Biochemist: How does a nanobody grip a largely helical surface where aromatic and aliphatic side chains lie among charged groups and backbone atoms that need hydrogen-bond partners? That is the problem posed by this site on a gene transfer agent family protein.

The target sequence is: MQPEAPSHRQFFGDRERAFSLPPELIVELERITGAGIGGLCRRLFSGDFHHREIIETIRLGLIGGGENPEPAAALIAAYAANRPLAETYPLAVAILETAWFGQSQEQANG

The starting nanobody is: QVQLQESGGGLVQPGGSLRLSCAASGTIVSLTIMGWYRQAPGKERELVASIFESGRTFYAESVEGRFTISRDNVKNTLYLQMNSLKPEDTAMYYCRDQVHNSWGQGTQVTVSS

Structure prediction before any mutation:
């Protein structure tokens, strides 16, 4: 019996959306970025990142949260790819934080 | 304009304790990712601890169990409680708003007998 993968919920673009990184999407994130998930998380938690790491974390988070790949790519193009890092970086951290620690009580209740 | 002001550094003996403070303006410490970093002579600046928007914390292995990052939302202030200090903790300590990439000017911590 497996619980649902932990999920972060946040307003993104035009509505509230779920972001989740189940194991198969963690592996895909590692493949795309060339970084192991442990090192990637530690770097992003410390403010050390490449732009692609932020973008792919958000995109794969959307897919794990229930978006199909084509709509997820469209959401990235519309609401993330050209936005200030002050908007996108905290979201990537929240997604990785949720994968690292599990879903917070605030997010689970809401 | 984000402004961060550290205080609380000083000279302390091994095994001692210090509490660093970082008063913030131009940002709300509970609505961003705040961090403490340090730089020892001849070394690169390194993360000591972060506190996320959620309130969860992350620590460097070298300080886990000895240091505690926290924040006071009423005073809009970030803290670093440092216990069981060792000579290798000697460094300039910096407060950072990680989202806006804003740094304080630092406060010196020196641990020597």
């Amino acid at each position: 019996m497996q619980p649902e993968a932990p999920s972060h919920r946040q307003f993104f673009g035009d509505r509230e959306r779920a972001f989740s990184l189940p194991p198969e999407l963690i592996v895909e994130l590692e493949r795309i970025t060339g970084a192991g998930i442990g090192g990637l998380c530690r770097r992003l938690f410390s403010g050390d990142f490449h732009h692609r790491e932020i973008i792919e974390t958000i995109r794969l988070g959307l897919i794990g949260g229930g978006e199909n790949p084509e709509p997820a790519a469209a959401l990235i193009a519309a609401y993330a790819a050209n936005r200030p890092l002050a908007e996108t970086y905290p979201l990537a951290v929240a997604i990785l934080e949720t994968a690292w620690f599990g879903q917070s009580q605030e997010q689970a209740n809401g | 304009q984000v402004q961060l002001q550290e205080s609380g550094g000083g000279l302390v003996q091994p095994g001692g304790s210090l509490r660093l403070s970082c008063a913030a303006s131009g940002t709300i410490v509970s609505l961003t990712i705040m961090g403490w970093y340090r730089q020892a002579p001849g070394k690169e600046r390194e993360l000591v601890a972060s506190i996320f928007e959620s309130g969860r914390t992350f620590y460097a292995e070298s300080v886990e169990g000895r240091f505690t990052i926290s924040r006071d939302n009423v005073k809009n202030t970030l803290y670093l409680q440092m216990n069981s200090l060792k000579p290798e903790d000697t460094a300039m300590y910096y407060c950072r708003d990680q989202v806006h990439n804003s740094w304080g000017q630092g406060t010196q911590v020196t641990v020597s007998s």

Structural biologist: Every structure and outcome here comes from computation, with nothing measured. Numbering runs sequentially along each chain, without an antibody scheme.

In the starting model, the binder's CDR2 lays F52, R56 and F58 across a patch that includes target F45, E97, W100 and F101. Binder I33 in CDR1 and V99 in CDR3 cover the area around target Y89. Binder Y37, S50, R96 and Q98 hydrogen-bond to the target backbone at F45 or S46. Each mutant is made from, and compared with, the best design so far, which we call the reference.

Biochemist: Is predicted binding preserved, improved or reduced following S54K in the binder's CDR2?

Structural biologist: Reduced, by a large margin. In the reference, S54 hydrogen-bonds to target E97. Lysine might seem a natural partner for glutamate, but this mutant has no reliably modelled complex. Perhaps the spacing suits a short hydroxyl side chain better than a long, flexible cation.

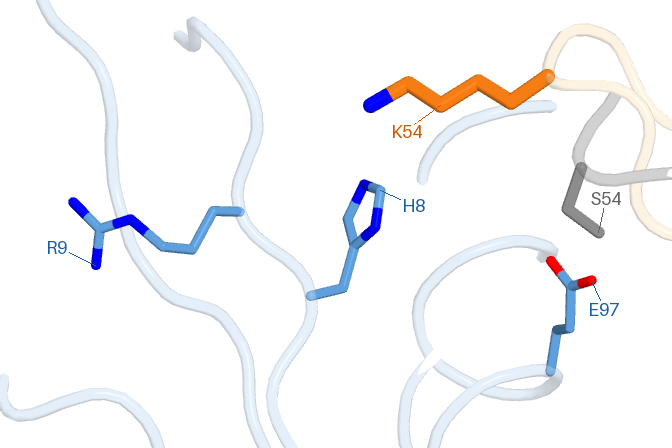
S54K is shown near target H8, R9 and E97, with the old side chain gray, the new one orange and target residues blue. In every panel, a dashed line is a polar contact in that particular model; the text counts only contacts that most of the models share.

Biochemist: Is complex formation expected to be favoured or disfavoured by E53Y, next door in the same loop?

Structural biologist: Strongly disfavoured. Binder E53 only grazes target P90, yet with tyrosine there the binder's placement becomes uncertain. That slight contact doesn't explain so large a loss.

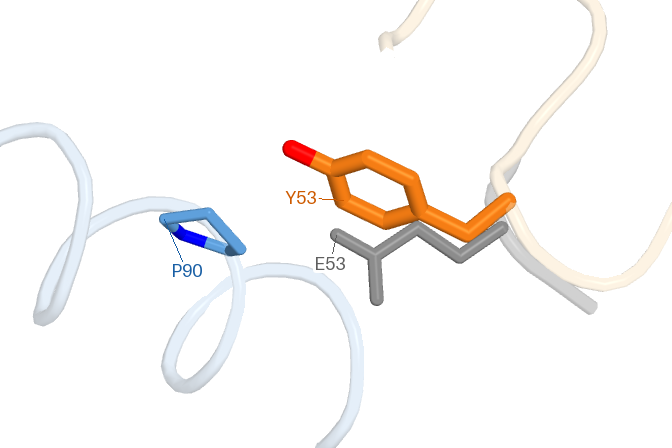
E53Y is shown beside target P90.

Biochemist: True or false: the CDR2 mutant R56T+F58G is predicted to outperform the reference in binding.

Structural biologist: False, it would badly underperform. Binder R56 lies against target E97 and F101 and hydrogen-bonds to the backbone of G102, while binder F58 covers target R42, F45 and W100. No dependable arrangement emerges for the mutant. Threonine and glycine probably leave much of that surface uncovered, though their effects can't be separated.

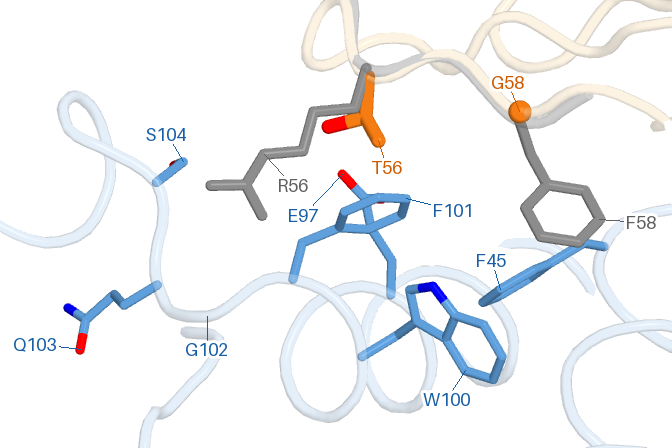
R56T+F58G is laid onto the reference pose, near target F45, E97, W100, F101 and G102.

Biochemist: Is modelled binding better after S54D+F58V, or not?

Structural biologist: It's much worse. Aspartate would put a negative charge where serine bonds to the acidic target E97, and valine lacks the ring that spans target R42, F45 and W100. Either could be costly, but there is no trustworthy mutant structure to consult.

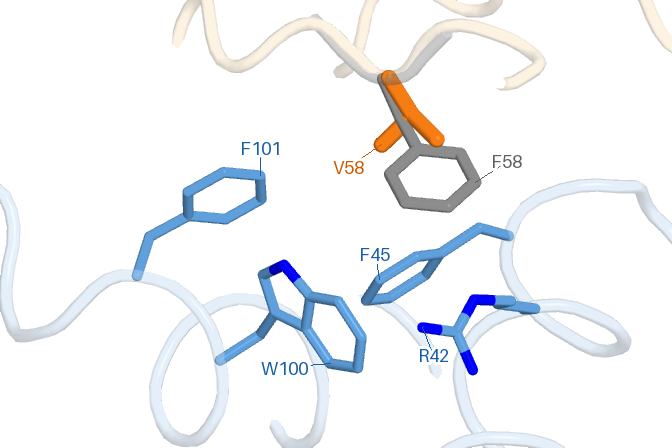
F58V from the double mutant is laid onto the reference pose, among target R42, F45, W100 and F101.

Biochemist: Is predicted binding lower or higher after F52Y in CDR2?

Structural biologist: Far lower. Binder F52 nestles against target F45, E97 and F101, and adding just a hydroxyl leaves the complex poorly defined. My inference is that the ring occupies a closely fitted space, with little room or compensation for a polar tip.

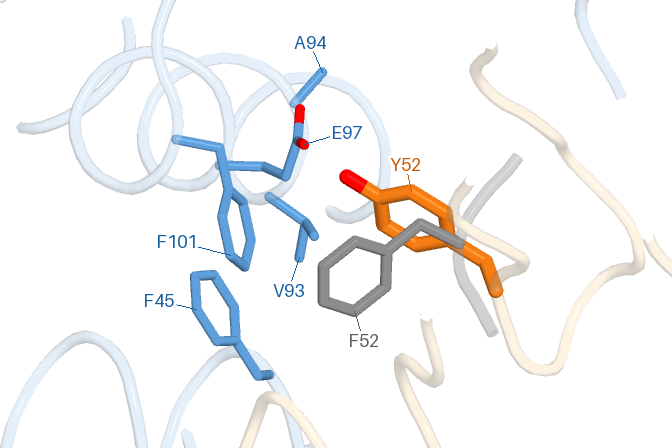
F52Y is shown with target F45, V93, A94, E97 and F101.

Biochemist: Following S50L+T57S, both in CDR2, is computed binding preserved, improved or reduced?

Structural biologist: Improved, and this mutant becomes the reference. Binder S50 hydrogen-bonds to the backbone of target F45, whereas L50 rests against that residue. Binder position 57 just brushes target F101 as either threonine or serine, and binder I33 loses its contact with target Y89. Nonpolar packing may repay the lost hydrogen bond, but neither replacement can be credited alone.

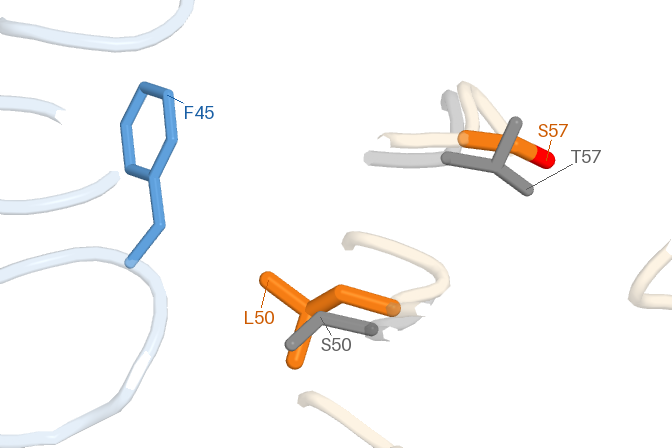
S50L+T57S is shown with target F45.

Biochemist: Does the prediction favour or disfavour complex formation with I33V in CDR1?

Structural biologist: It disfavours it heavily. In the new reference, I33 sits against target P90 and V93. Valine is only a carbon smaller, yet the mutant can't be placed with confidence. Isoleucine's extra reach may be needed to meet that helix.

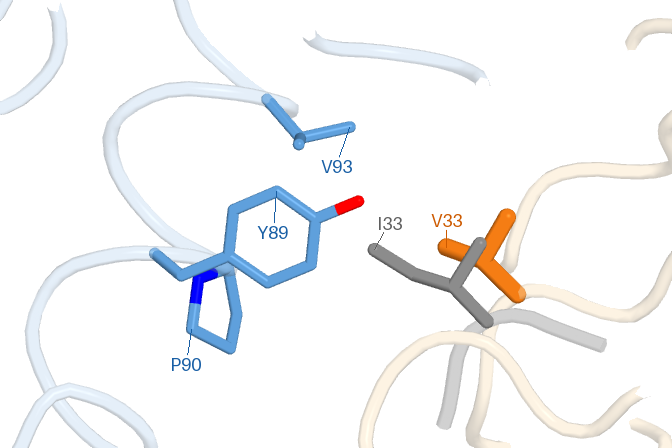
I33V is shown beside target Y89, P90 and V93.

Biochemist: True or false: the S54N mutant would be expected to bind better than the reference.

Structural biologist: False, it would fall far short. Binder S54 still hydrogen-bonds to target E97 in the reference. Asparagine could in principle donate such a bond, but it yields no convincing complex. Taken with the lysine and aspartate mutants, this suggests that serine's small size and geometry matter beyond polarity alone.

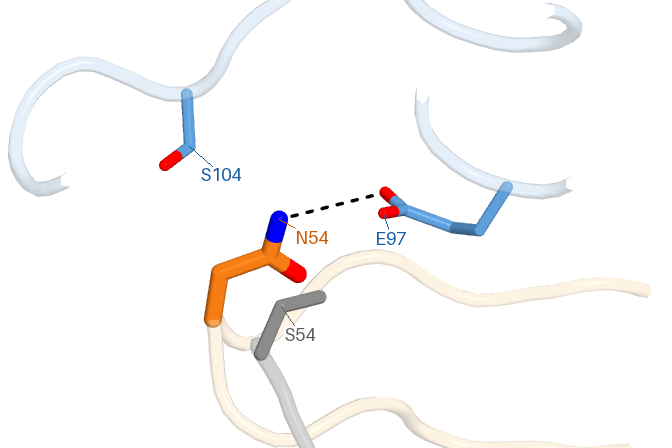
S54N is shown with target E97 and S104.

Biochemist: Is predicted binding better after F58L, or not?

Structural biologist: No, it's far worse. Binder F58 contacts target R42, F45, W100 and, in this reference, F101. Leucine keeps the others but loses F101, and elsewhere binder V99 comes away from target A86. A broad, flat ring seems to fit this aromatic patch in a way that a branched hydrophobic side chain doesn't.

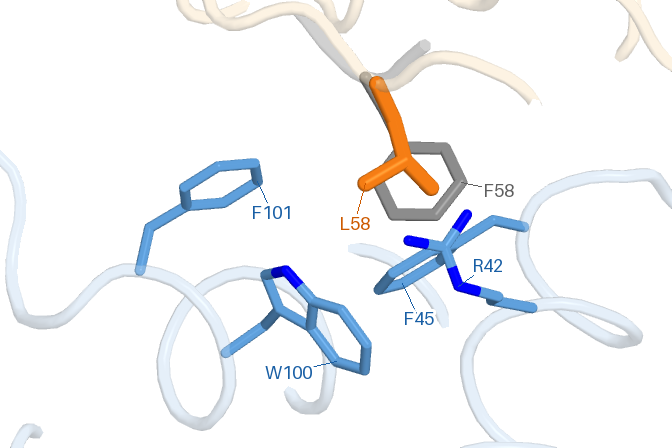
F58L is shown among target R42, F45, W100 and F101.

Biochemist: Is computed binding lower or higher after F52H+F58Y?

Structural biologist: Much lower. Binder F52 now touches target V93 as well as F45, E97 and F101, with binder F58 on the adjoining patch. Both replacements keep a ring but add polarity, and the mutant's contacts can't be assigned reliably. Burying polar atoms without partners could be the cost, at either position or both.

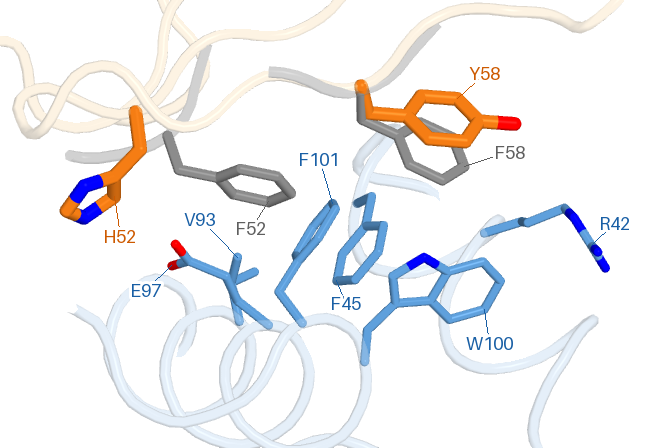
F52H+F58Y is laid onto the reference pose, with target R42, F45, V93, E97, W100 and F101.

Biochemist: What about L50S+R56F: is binding predicted to be preserved, improved or reduced?

Structural biologist: Sharply reduced. In the reference, L50 leans on target F45. Binder R56 runs along target E97, F101 and S104, forming a salt bridge with E97 and a hydrogen bond to the G102 backbone. Phenylalanine can make neither polar interaction, which is a plausible cause. However, the mutant's binding mode is unresolved, and the return to serine may contribute.

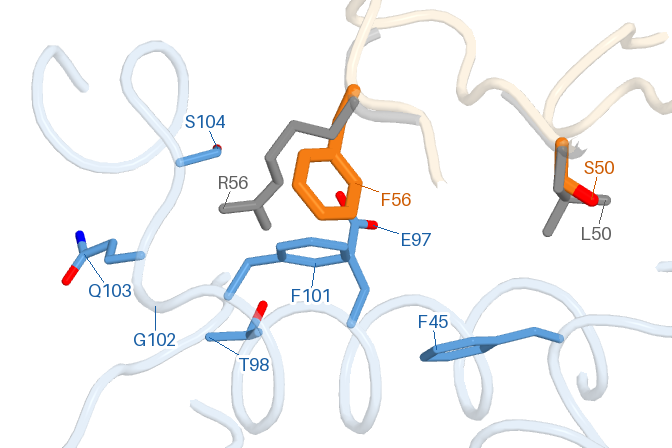
L50S+R56F is laid onto the reference pose, near target F45, E97, F101, G102 and S104.

Biochemist: Is the modelled complex favoured or disfavoured by F52M+V99L, which changes both CDR2 and CDR3?

Structural biologist: Greatly disfavoured. Methionine puts a flexible chain in place of the ring against target F45 and F101, while leucine enlarges a side chain that already meets target A86 and P90. No credible docked arrangement results. Lost aromatic packing and crowding are both possible reasons.

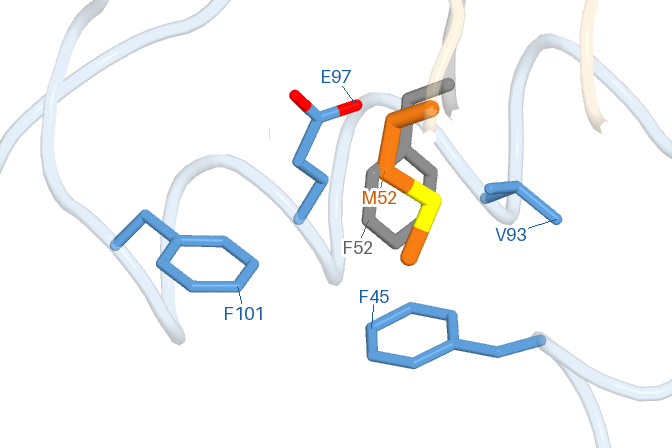
F52M from the double mutant is shown with target F45, V93, E97 and F101.

Biochemist: True or false: V99T in CDR3 would outperform the reference in predicted binding.

Structural biologist: True, and it is carried forward alongside S50L+T57S. Threonine has nearly the shape of valine and keeps the contacts with target A86 and P90, while neighbouring binder Q98 gains packing against target Y89. No hydrogen bond to the target appears for the new hydroxyl, so the benefit may come from a subtle adjustment of the loop.

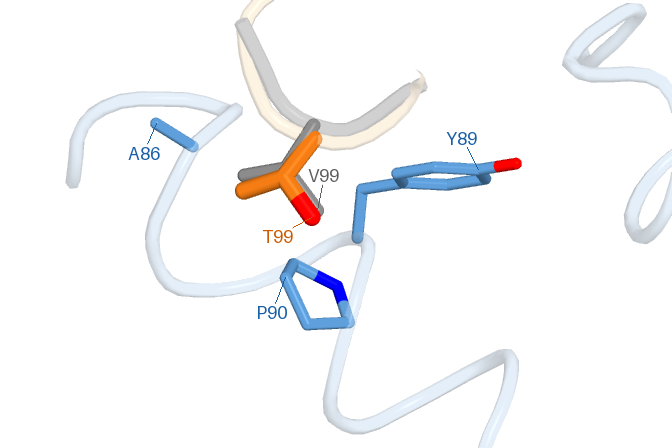
V99T is shown beside target A86, Y89 and P90.

Biochemist: Is binding expected to be better after F52I+S57A in CDR2, or not?

Structural biologist: It's worse by a wide margin. Binder S57 hardly reaches target F101, whereas binder F52 is surrounded by target F45, V93, E97 and F101. The mutant has no well-defined position on the target. I suspect the missing ring, given the other mutants at position 52, but alanine's effect isn't isolated.

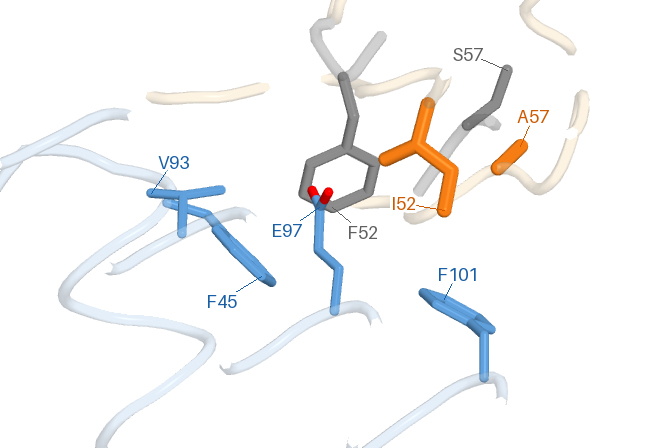
F52I+S57A is shown with target F45, V93, E97 and F101.

Biochemist: Is predicted binding lower or higher after L50S+Q98L, in CDR2 and CDR3?

Structural biologist: Higher, so this becomes the reference. Binder Q98 hydrogen-bonds to target Y89 and the backbone of F45, and lies against S46 and Y89. Leucine gives up those bonds but retains the packing. Meanwhile, the restored binder S50 trades leucine's contact with target F45 for a hydrogen bond to its backbone, and binder I33 regains target Y89.

The replacements may be complementary, with serine satisfying the backbone while leucine offers the tyrosine a nonpolar neighbour. Neither appears alone, so that remains an inference.

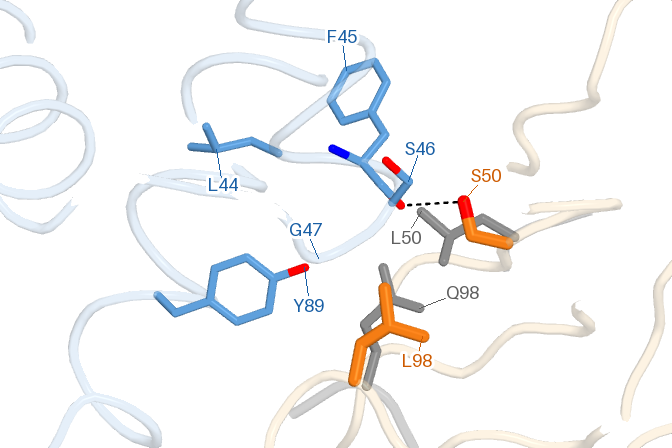
L50S+Q98L is shown with target L44, F45, S46, G47 and Y89.

Biochemist: Is modelled binding preserved, improved or reduced following F52L+F58Y?

Structural biologist: Severely reduced. Leucine removes the ring that meets target F45, V93, E97 and F101, and tyrosine adds a hydroxyl to the one against target R42, F45 and W100. The resulting complex is too uncertain to interpret. Either change could disturb a close fit around target F45.

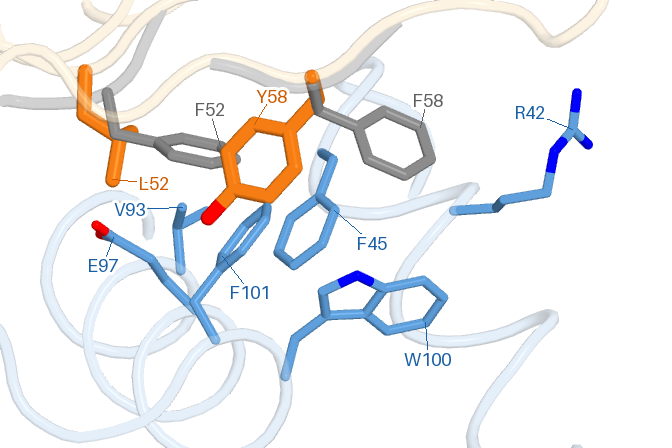
F52L+F58Y is laid onto the reference pose, among target R42, F45, V93, E97, W100 and F101.

Biochemist: Which design comes out best overall?

Structural biologist: The one carrying T57S+Q98L+V99T, with position 50 back at its original serine. It is predicted to bind far better than the starting nanobody, and its interface is modelled with confidence.

Its sequence is: QVQLQESGGGLVQPGGSLRLSCAASGTIVSLTIMGWYRQAPGKERELVASIFESGRSFYAESVEGRFTISRDNVKNTLYLQMNSLKPEDTAMYYCRDLTHNSWGQGTQVTVSS

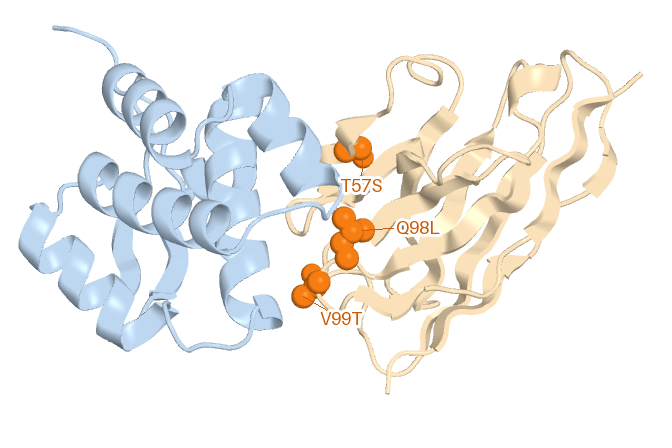
The whole final complex is shown with the target pale blue, the binder pale orange and the side chains of T57S+Q98L+V99T as orange spheres.

Biochemist: So what does this target want from a binder?

Structural biologist: The predictions favour phenylalanines at binder positions 52 and 58, covering the patch around target F45, W100 and F101. Beside them, they favour a small S54 and a long, cationic R56 to engage target E97, with the arginine also reaching the G102 backbone.

Along the target helix from A86 to V93, they favour isoleucine at binder position 33, a compact threonine at 99, and leucine at 98 when paired with serine at 50. That serine bonds to the backbone of target F45. Binder Y37 and R96 bond to the backbone of target S46, and binder L47 rests against that residue, though no mutant probes these positions.

The predictions argue against shortening binder I33, enlarging S54, adding a hydroxyl to F52 or swapping the F58 ring for leucine. Other replacements of those phenylalanines, and of R56, also fare poorly, though only double mutants speak to them. Even the lightly engaged binder E53 doesn't tolerate tyrosine. Overall, the predictions favour keeping the binder's aromatic and E97-facing side chains intact while tuning polarity at positions 50, 98 and 99.